A tyrosine on a helix of EpsK, a protein from the Terrabacteria group, offers a binder both an aromatic face and a hydroxyl for hydrogen bonding. Our starting design, a 75-residue minibinder, meets it there. Every structure and every effect on binding below is a computed estimate, presumably reasonable but never measured.

Target sequence: MKKLSKYFEFATTLLKQTIQERKFRYKTTVLKYMYQPYKSSDRLLVVFSACTRAGIPARYNYMRTLKDIPVNKLFILDDFGEDRRGGYYLGAYPEFEMEQATKALIDSFLKRPEIKKVCFGGSSKGGWAALNFGVQYAGRGVGAEIIAGAPQFWLGRYLTAPANEMTLRGIENGRDRDEVVQALDAHLRDNIRTNADTTGQKVFIHYSTEEHTYTDHIRDLLELLHKERYTVVEDVQSYREHGDVSLYFPKFFTSSVDAILVK

Starting binder: GYNFSERDLDLIVLLARYARDGATDAQTSEFVARAARSPALTRYLVDLGAPTREPNENAQRFRAIVRRLRRATGA

Folding the sequences together gives this model.
């Protein structure tokens, strides 16, 4: 029966995550993550999660999609905030301690002698994170390719939408909202500019021209990436709803990981 | 194919809770007695519980229970 099969996936996933989930402590932040080693590979795929729906705490993404790809996989959870739905891997303004913790965790894996090359991937919030962290690893001789599905770019204005109120309040940490929104809008842009090193790093971007993320974010993101001379590989689709990224991005994600880390 | 009964899946969920929250000796003994009746479940748990380099607290609790299951079944 389909019900028993669904229960099987729930039960085995719950147990596996419970025994495999690890904690990384950094100052006051505790990051949760899953590490799935693949011993014959010297490649690391870092995976960031998308936002969940209201009322649903943060979850790991793409674990099933990536199950059979023969590389080491690091899944980083963003469960920041009162509703545990995340803080865009930044945490509270102005320190952004979760961002510091996330980078420290990634660094702890990249210093392992068995890891030679890294790729960063995710969709929506995870796509923003893949870009934000991935550009910071350019020029380190580890490849640091980025695979982003339908990412936001202007994060501050994006989070002012009513659906994002809890997330924005968690990040603003009682500080002036206009100040925080300005900082969040600038954050990815400034990291892209500061870390522009066009040798060796490719940015793989999946998006649809027919959903609002393109007009609101991705068009400007692409313009900046081209201006700063990043090498960009585009997967352009025509679905009409941002949520449809979950239907189309998995194929591009796996194909890109294969091309970058397996071939 | 899946070889797990619904009862097996209930035990998997229960074991996850014991690993996360802890279990009394009585709870562990009852779990082991129930799980030992399923060769498929026992094999799955033994394979999943193989030592790793850096087990967390949940993994340590899980492995302790599986160790008792191995003794009870000879697996």
């Amino acid at each position: 029966m389909k019900k028993l099969s669904k229960y099987f996936e729930f039960a085995t996933t719950l147990l596996k995550q419970t025994i495999q989930e690890r904690k990384f402590r950094y100052k006051t932040t505790v990051l949760k993550y899953m590490y799935q080693p693949y011993k014959s590979s010297d490649r690391l795929l870092v995976v960031f999660s998308a936002c969940t729906r209201a009322g649903i705490p943060a979850r790991y993404n793409y674990m099933r999609t990536l199950k059979d790809i023969p590389v080491n996989k690091l899944f980083i959870l963003d469960d920041f905030g009162e509703d545990r739905r995340g803080g865009y891997y930044l945490g509270a303004y102005p320190e952004f301690e979760m961002e510091q913790a996330t980078k420290a965790l990634i660094d702890s894996f990249l210093k392992r002698p068995e890891i030679k090359k890294v790729c960063f991937g995710g969709s929506s919030k995870g796509g923003w994170a893949a870009l934000n962290f991935g550009v910071q690893y350019a020029g380190r001789g580890v490849g640091a390719e980025i695979i982003a599905g339908a990412p936001q770019f202007w994060l501050g204005r994006y989070l002012t939408a009513p659906a994002n109120e809890m997330t924005l309040r968690g990040i603003e940490n009682g500080r002036d909202r206009d100040e925080v929104v300005q900082a969040l809008d600038a954050h990815l842009r400034d990291n892209i500019r500061t870390n522009a090193d066009t040798t060796g790093q490719k940015v793989f971007i999946h998006y649809s021209t027919e959903e609002h993320t393109y007009t609101d974010h991705i068009r400007d993101l692409l313009e900046l990436l081209h201006k700063e001379r990043y090498t960009v590989v585009e997967d352009v689709q025509s679905y009409r709803e941002h949520g449809d990224v979950s239907l189309y991005f998995p194929k591009f994600f796996t194909s890109s990981v294969d091309a970058i880390l397996v071939k | 194919g899946y070889n797990f009964s619904e009862r097996d899946l209930d035990l998997i969920v229960l074991l996850a809770r014991y690993a996360r929250d802890g279990a009394t000796d009585a709870q562990t003994s009852e779990f082991v007695a129930r799980a030992a009746r399923s060769p498929a479940l026992t094999r799955y748990l033994v394979d999943l519980g193989a030592p790793t380099r850096e087990p967390n607290e949940n993994a340590q609790r899980f492995r302790a229970i599986v160790r008792r299951l191995r003794r009870a079944t000879g697996a």

That tyrosine is the target's Y7, which hydrogen-bonds to binder D10. The binder's first helix lies along the target's mostly nonpolar stretch from L4 to L15, while its fourth helix and the preceding loop reach target residues T18 to R22. Each step makes one mutation in the current lead, initially the starting design, and is judged against that lead.

Q: What does L9R do in the binder's first helix?

A: Predicted binding is unchanged. Leucine touches target L4, Y7, F8 and A11, whereas arginine keeps only Y7 and F8, and binder E6 loses Y7. Arginine's long hydrocarbon stem may partly stand in for leucine. The mutation is not kept.

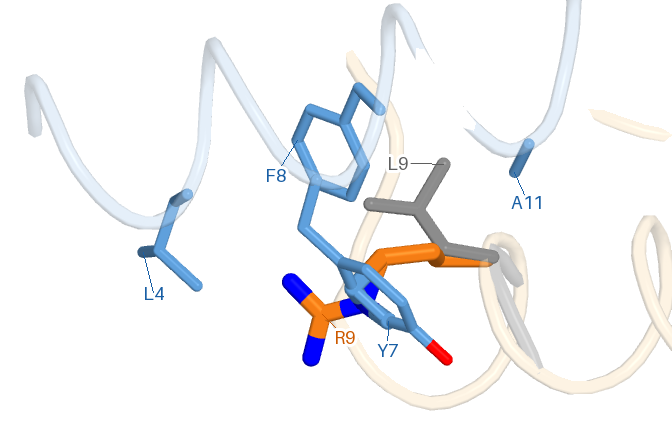
L9R near target L4, Y7, F8 and A11, with the old binder superposed on the new pose; the old side chain is gray, the new one orange and the target blue. Throughout, dashed lines are the polar contacts of just the one model drawn; the text goes by what most predictions agree on, which may be fewer bonds.

Q: How does A16H fare, further along that helix?

A: It leaves predicted binding about the same. Histidine retains alanine's contacts with target L14 and L15 and adds a hydrogen bond to T18. Such a bond may only replace one with water, and alanine stays.

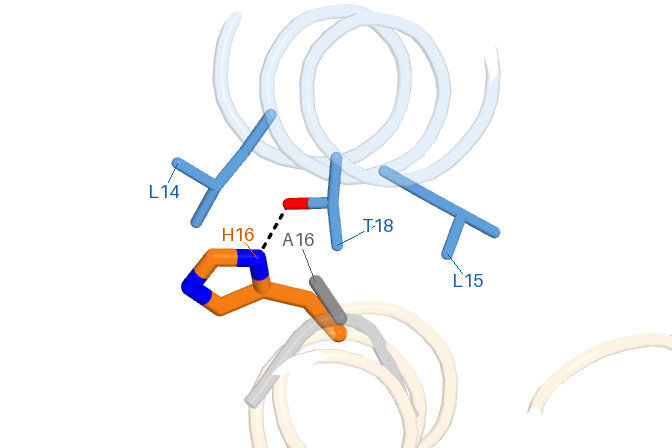
A16H beside target L14, L15 and T18.

Q: What follows from Y2F, in the binder's opening loop?

A: Predicted binding holds level. Tyrosine rests against target F8, while phenylalanine finds no lasting contact, so this interaction seems dispensable. The current lead stands.

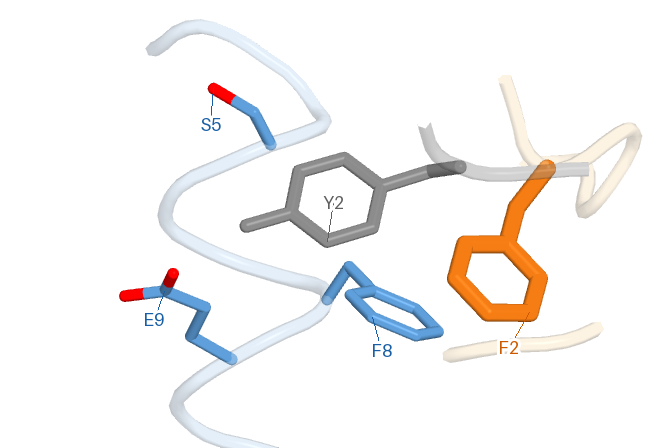
Y2F with target S5, F8 and E9.

Q: And Q60R, in the fourth helix?

A: There is no real change in predicted binding. Neither side chain engages the target steadily, so the added charge has no evident partner. Glutamine remains.

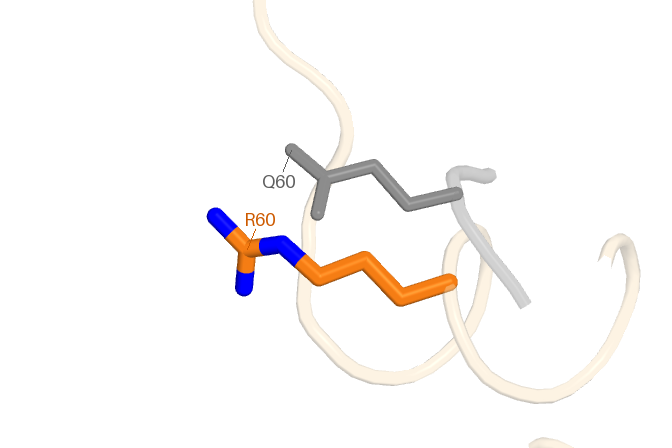
Q60R, with no target residue near enough to draw.

Q: What if position 9 becomes small and polar, with L9N?

A: Predicted binding is again unchanged. Asparagine keeps target Y7, F8 and A11 but loses L4. Elsewhere, binder R20 and E54 form salt bridges with target E21 and R22, respectively. These might offset a loss, or position 9 may simply be tolerant, as arginine also suggests. Leucine stays.

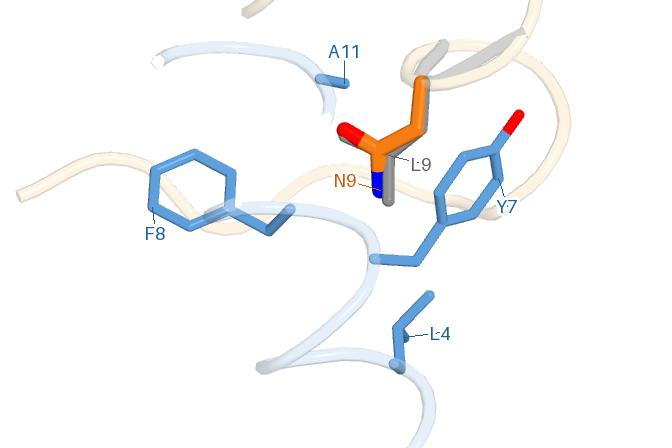
L9N near target L4, Y7, F8 and A11, with the old binder superposed.

Q: How does the opening loop take Y2M?

A: The prediction for binding hardly moves. Methionine, like phenylalanine, lets go of target F8, while binder E54 gains a salt bridge with target R22. Position 2 again looks unimportant, and the mutation is set aside.

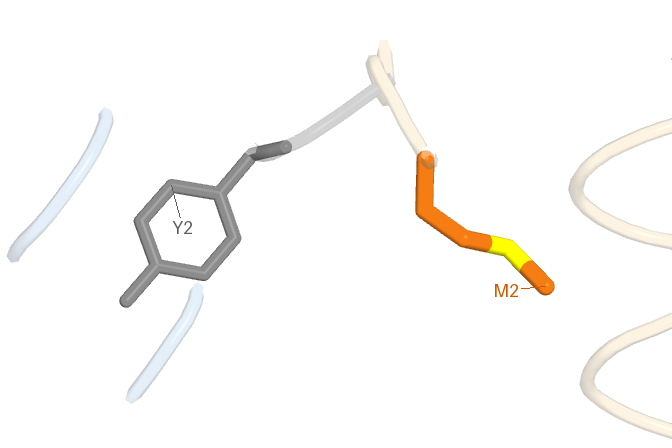
Y2M with the old binder superposed and no target residue in drawing range.

Q: What comes of N56T, in the loop before the fourth helix?

A: Predicted binding is improved. Asparagine hydrogen-bonds to the backbone of target E21. Threonine bonds to the backbone of I19 instead and nestles against Q20, E21 and R22. Its short, branched side chain probably fits more closely where the target's helix ends. This design becomes the current lead.

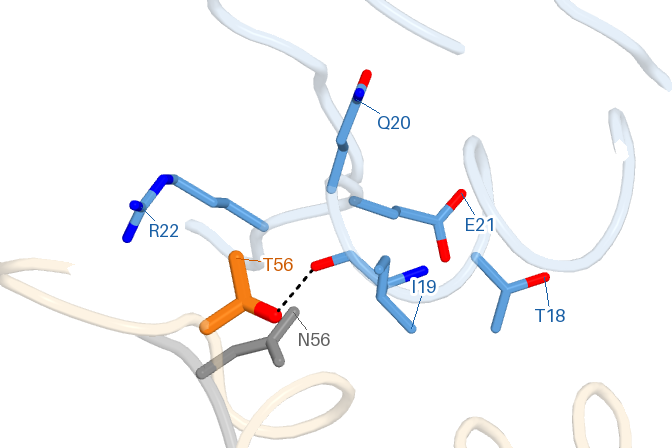
N56T alongside target T18, I19, Q20, E21 and R22.

Q: What is the effect of A19L, in the first helix?

A: It improves predicted binding. Alanine only grazes target T18, whereas the leucine residue makes a backbone hydrogen bond to target K23. Binder D21 gains a salt bridge with target R84, binder A59 forms a backbone-to-backbone bond with target I19, and binder N58 shifts its packing from T18 to I19. Binder F62 loses target L15.

Since any residue has a backbone, the benefit may come from the larger side chain reseating the binder. A19L joins N56T in the current lead.

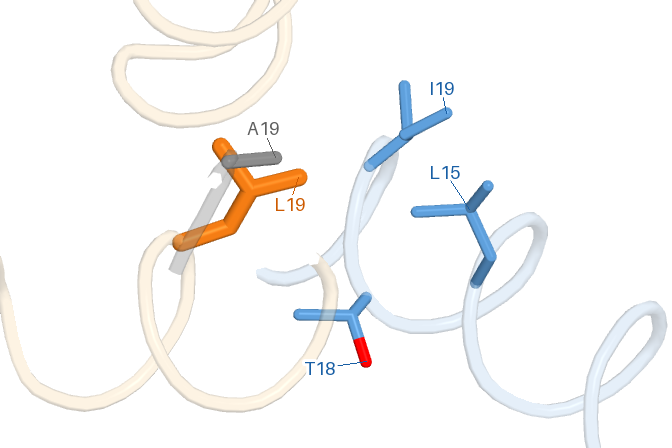
A19L near target L15, T18 and I19.

Q: What happens when A16P puts proline into the first helix?

A: Predicted binding stays level. Proline keeps target L14 but trades L15 for T18. Binder L19 gains target T18 and I19, binder E6 moves from target Y7 to L4, and binder L9 loses target L4 and A11. Proline often distorts helices, but here gains and losses may balance. Alanine is retained.

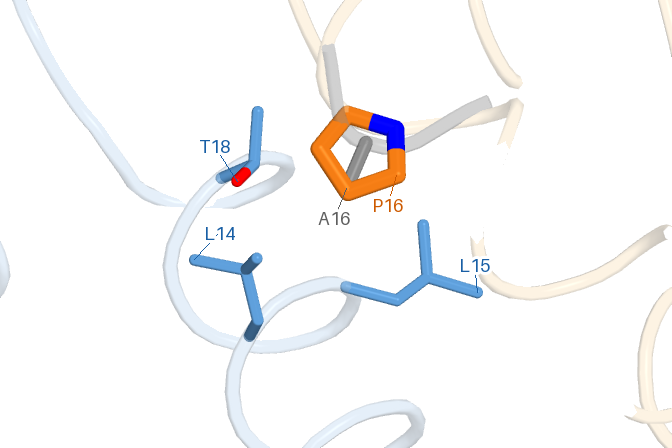
A16P beside target L14, L15 and T18.

Q: Where does D21Y, also in the first helix, take the design?

A: Predicted binding improves. Aspartate has its salt bridge with target R84 but also sits near the negative charge of target D79. Tyrosine hydrogen-bonds to D79 and lies against both residues. It plausibly replaces repulsion with attraction while adding a broad contact surface. The current lead now carries N56T, A19L and D21Y.

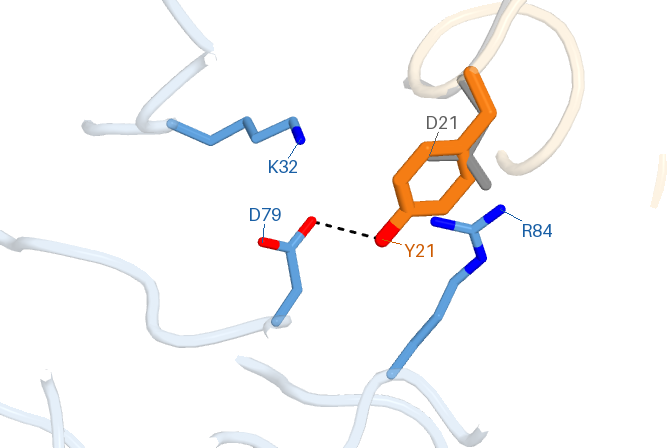
D21Y with target K32, D79 and R84.

Q: What does E54W do in the loop before the fourth helix?

A: Binding is predicted to be much the same. Glutamate's residue makes a backbone hydrogen bond to target R22, while tryptophan leans on I19 and Q20 instead. Binder T56 also loses target R22, so the new packing may merely repay what is lost. Glutamate stays.

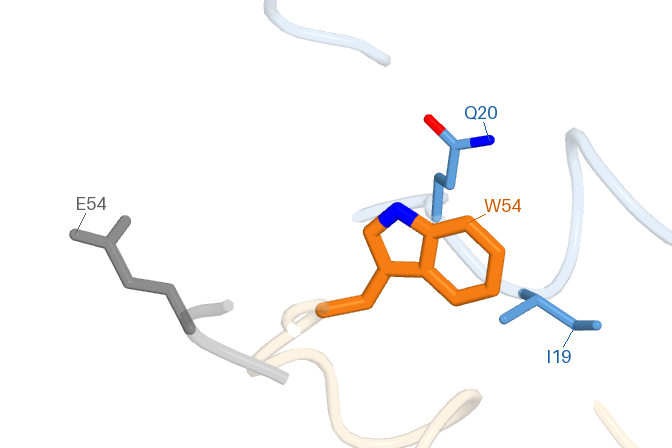
E54W near target I19 and Q20, with the old binder superposed.

Q: How about I12N, in the middle of the first helix?

A: Predicted binding is unchanged. Isoleucine touches target A11 and L15, and asparagine only A11. Binder L19 gains target I19, while binder L9 loses target L4. A polar group on this greasy surface might be expected to cost something, and the contacts do not clearly explain the tolerance. The mutation is dropped.

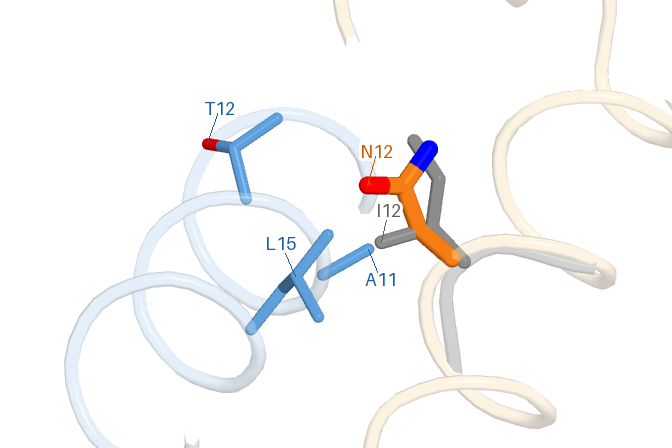
I12N facing target A11, T12 and L15.

Q: What results from shortening a side chain early in that helix, with E6D?

A: No appreciable change in binding is predicted. Glutamate lies against target Y7, but aspartate only brushes L4 and Y7, and binder L9 loses target L4. These edge contacts seem to count for little. The current lead stands.

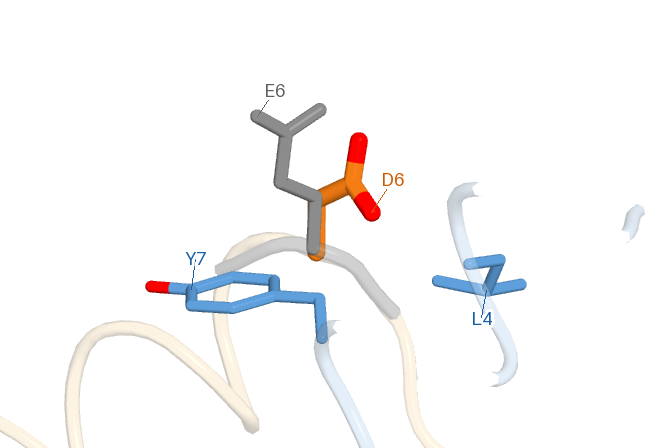
E6D near target L4 and Y7.

Q: And a nonpolar side chain there, with E6M?

A: Predicted binding again holds steady. Methionine keeps target Y7 and adds L4. Neither less nor more contact at position 6 seems to matter, so glutamate remains.

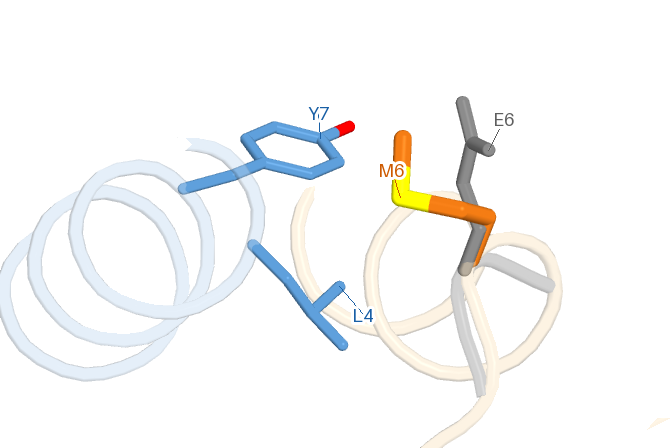
E6M beside target L4 and Y7.

Q: What does Y21I do in the first helix?

A: Predicted binding is greatly reduced. Tyrosine's hydrogen bond to target D79 and its packing against D79 and R84 vanish, and isoleucine makes no stable contact. It is shorter and cannot form a side-chain hydrogen bond, so hydrophobicity alone seems insufficient. Ring and hydroxyl go together here, leaving their separate roles unknown. Tyrosine stays.

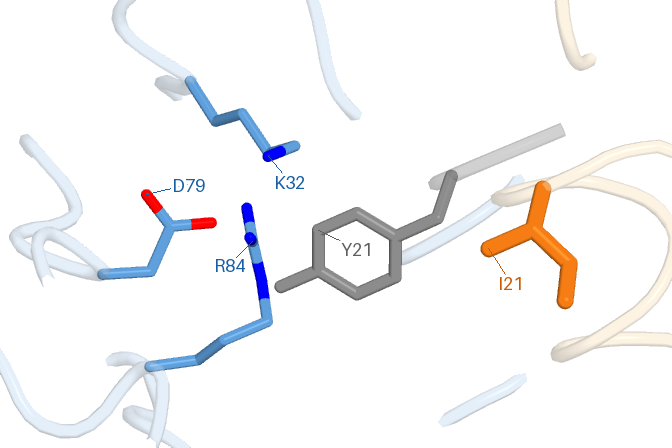
Y21I with target K32, D79 and R84.

Q: What about F62Q, in the fourth helix?

A: It leaves predicted binding unchanged. Glutamine touches target I19 just as phenylalanine does, suggesting that this contact needs no aromatic ring. The mutation is not adopted.

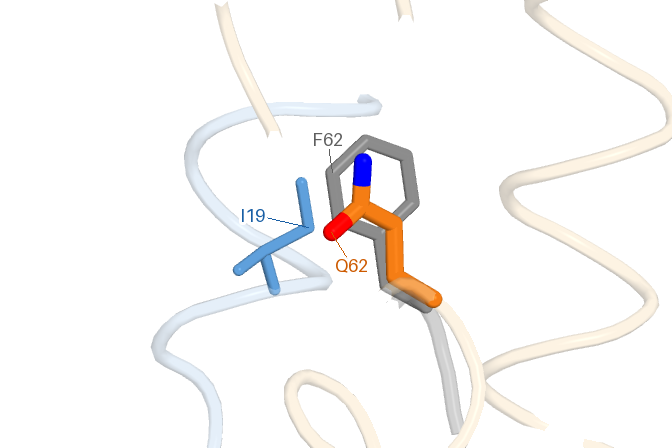
F62Q against target I19.

The best design overall carries A19L, D21Y and N56T. Its predicted binding is greatly improved over the start, and its interface is modelled with confidence.

Final binder: GYNFSERDLDLIVLLARYLRYGATDAQTSEFVARAARSPALTRYLVDLGAPTREPTENAQRFRAIVRRLRRATGA

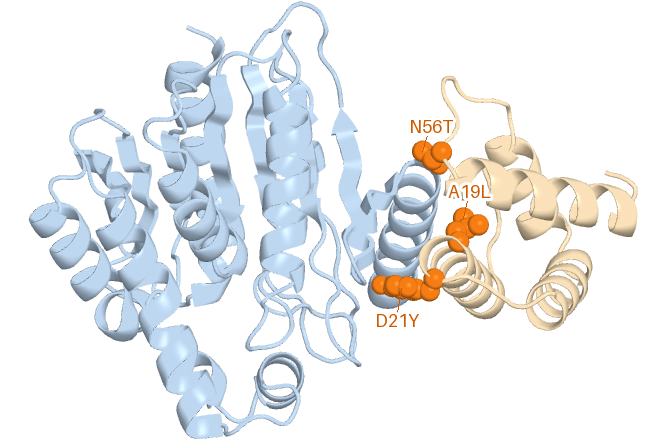
The final complex, with the target pale blue, the binder pale orange and the side chains that differ from the start as orange spheres.

The predictions favor a binder that covers the target's helix and also engages the polar surface beyond it. Binder L9, I12, V13, L15, A16 and L48 supply nonpolar cover from target L4 to I19, with binder D10 bonding to target Y7. Of these, only positions 9, 12 and 16 are varied, and each tolerates a polar replacement on its own. Binder R20 and E57 form salt bridges with target E21 and R25, though their worth is untested.

The clearest predicted preferences are at binder positions 21, 56 and 19. Position 21 favors tyrosine, a long, flat hydrogen-bond donor that spans target D79 and R84. Position 56 favors compact threonine, bonded to the backbone of target I19. Position 19 favors leucine over alanine, perhaps for how it seats the binder.

Above all, the predictions argue against a short aliphatic side chain such as isoleucine at binder position 21, and also disfavor an acid so close to target D79. The changes tried at binder positions 2, 6, 54, 60 and 62 bring no predicted gain, even when they add contacts.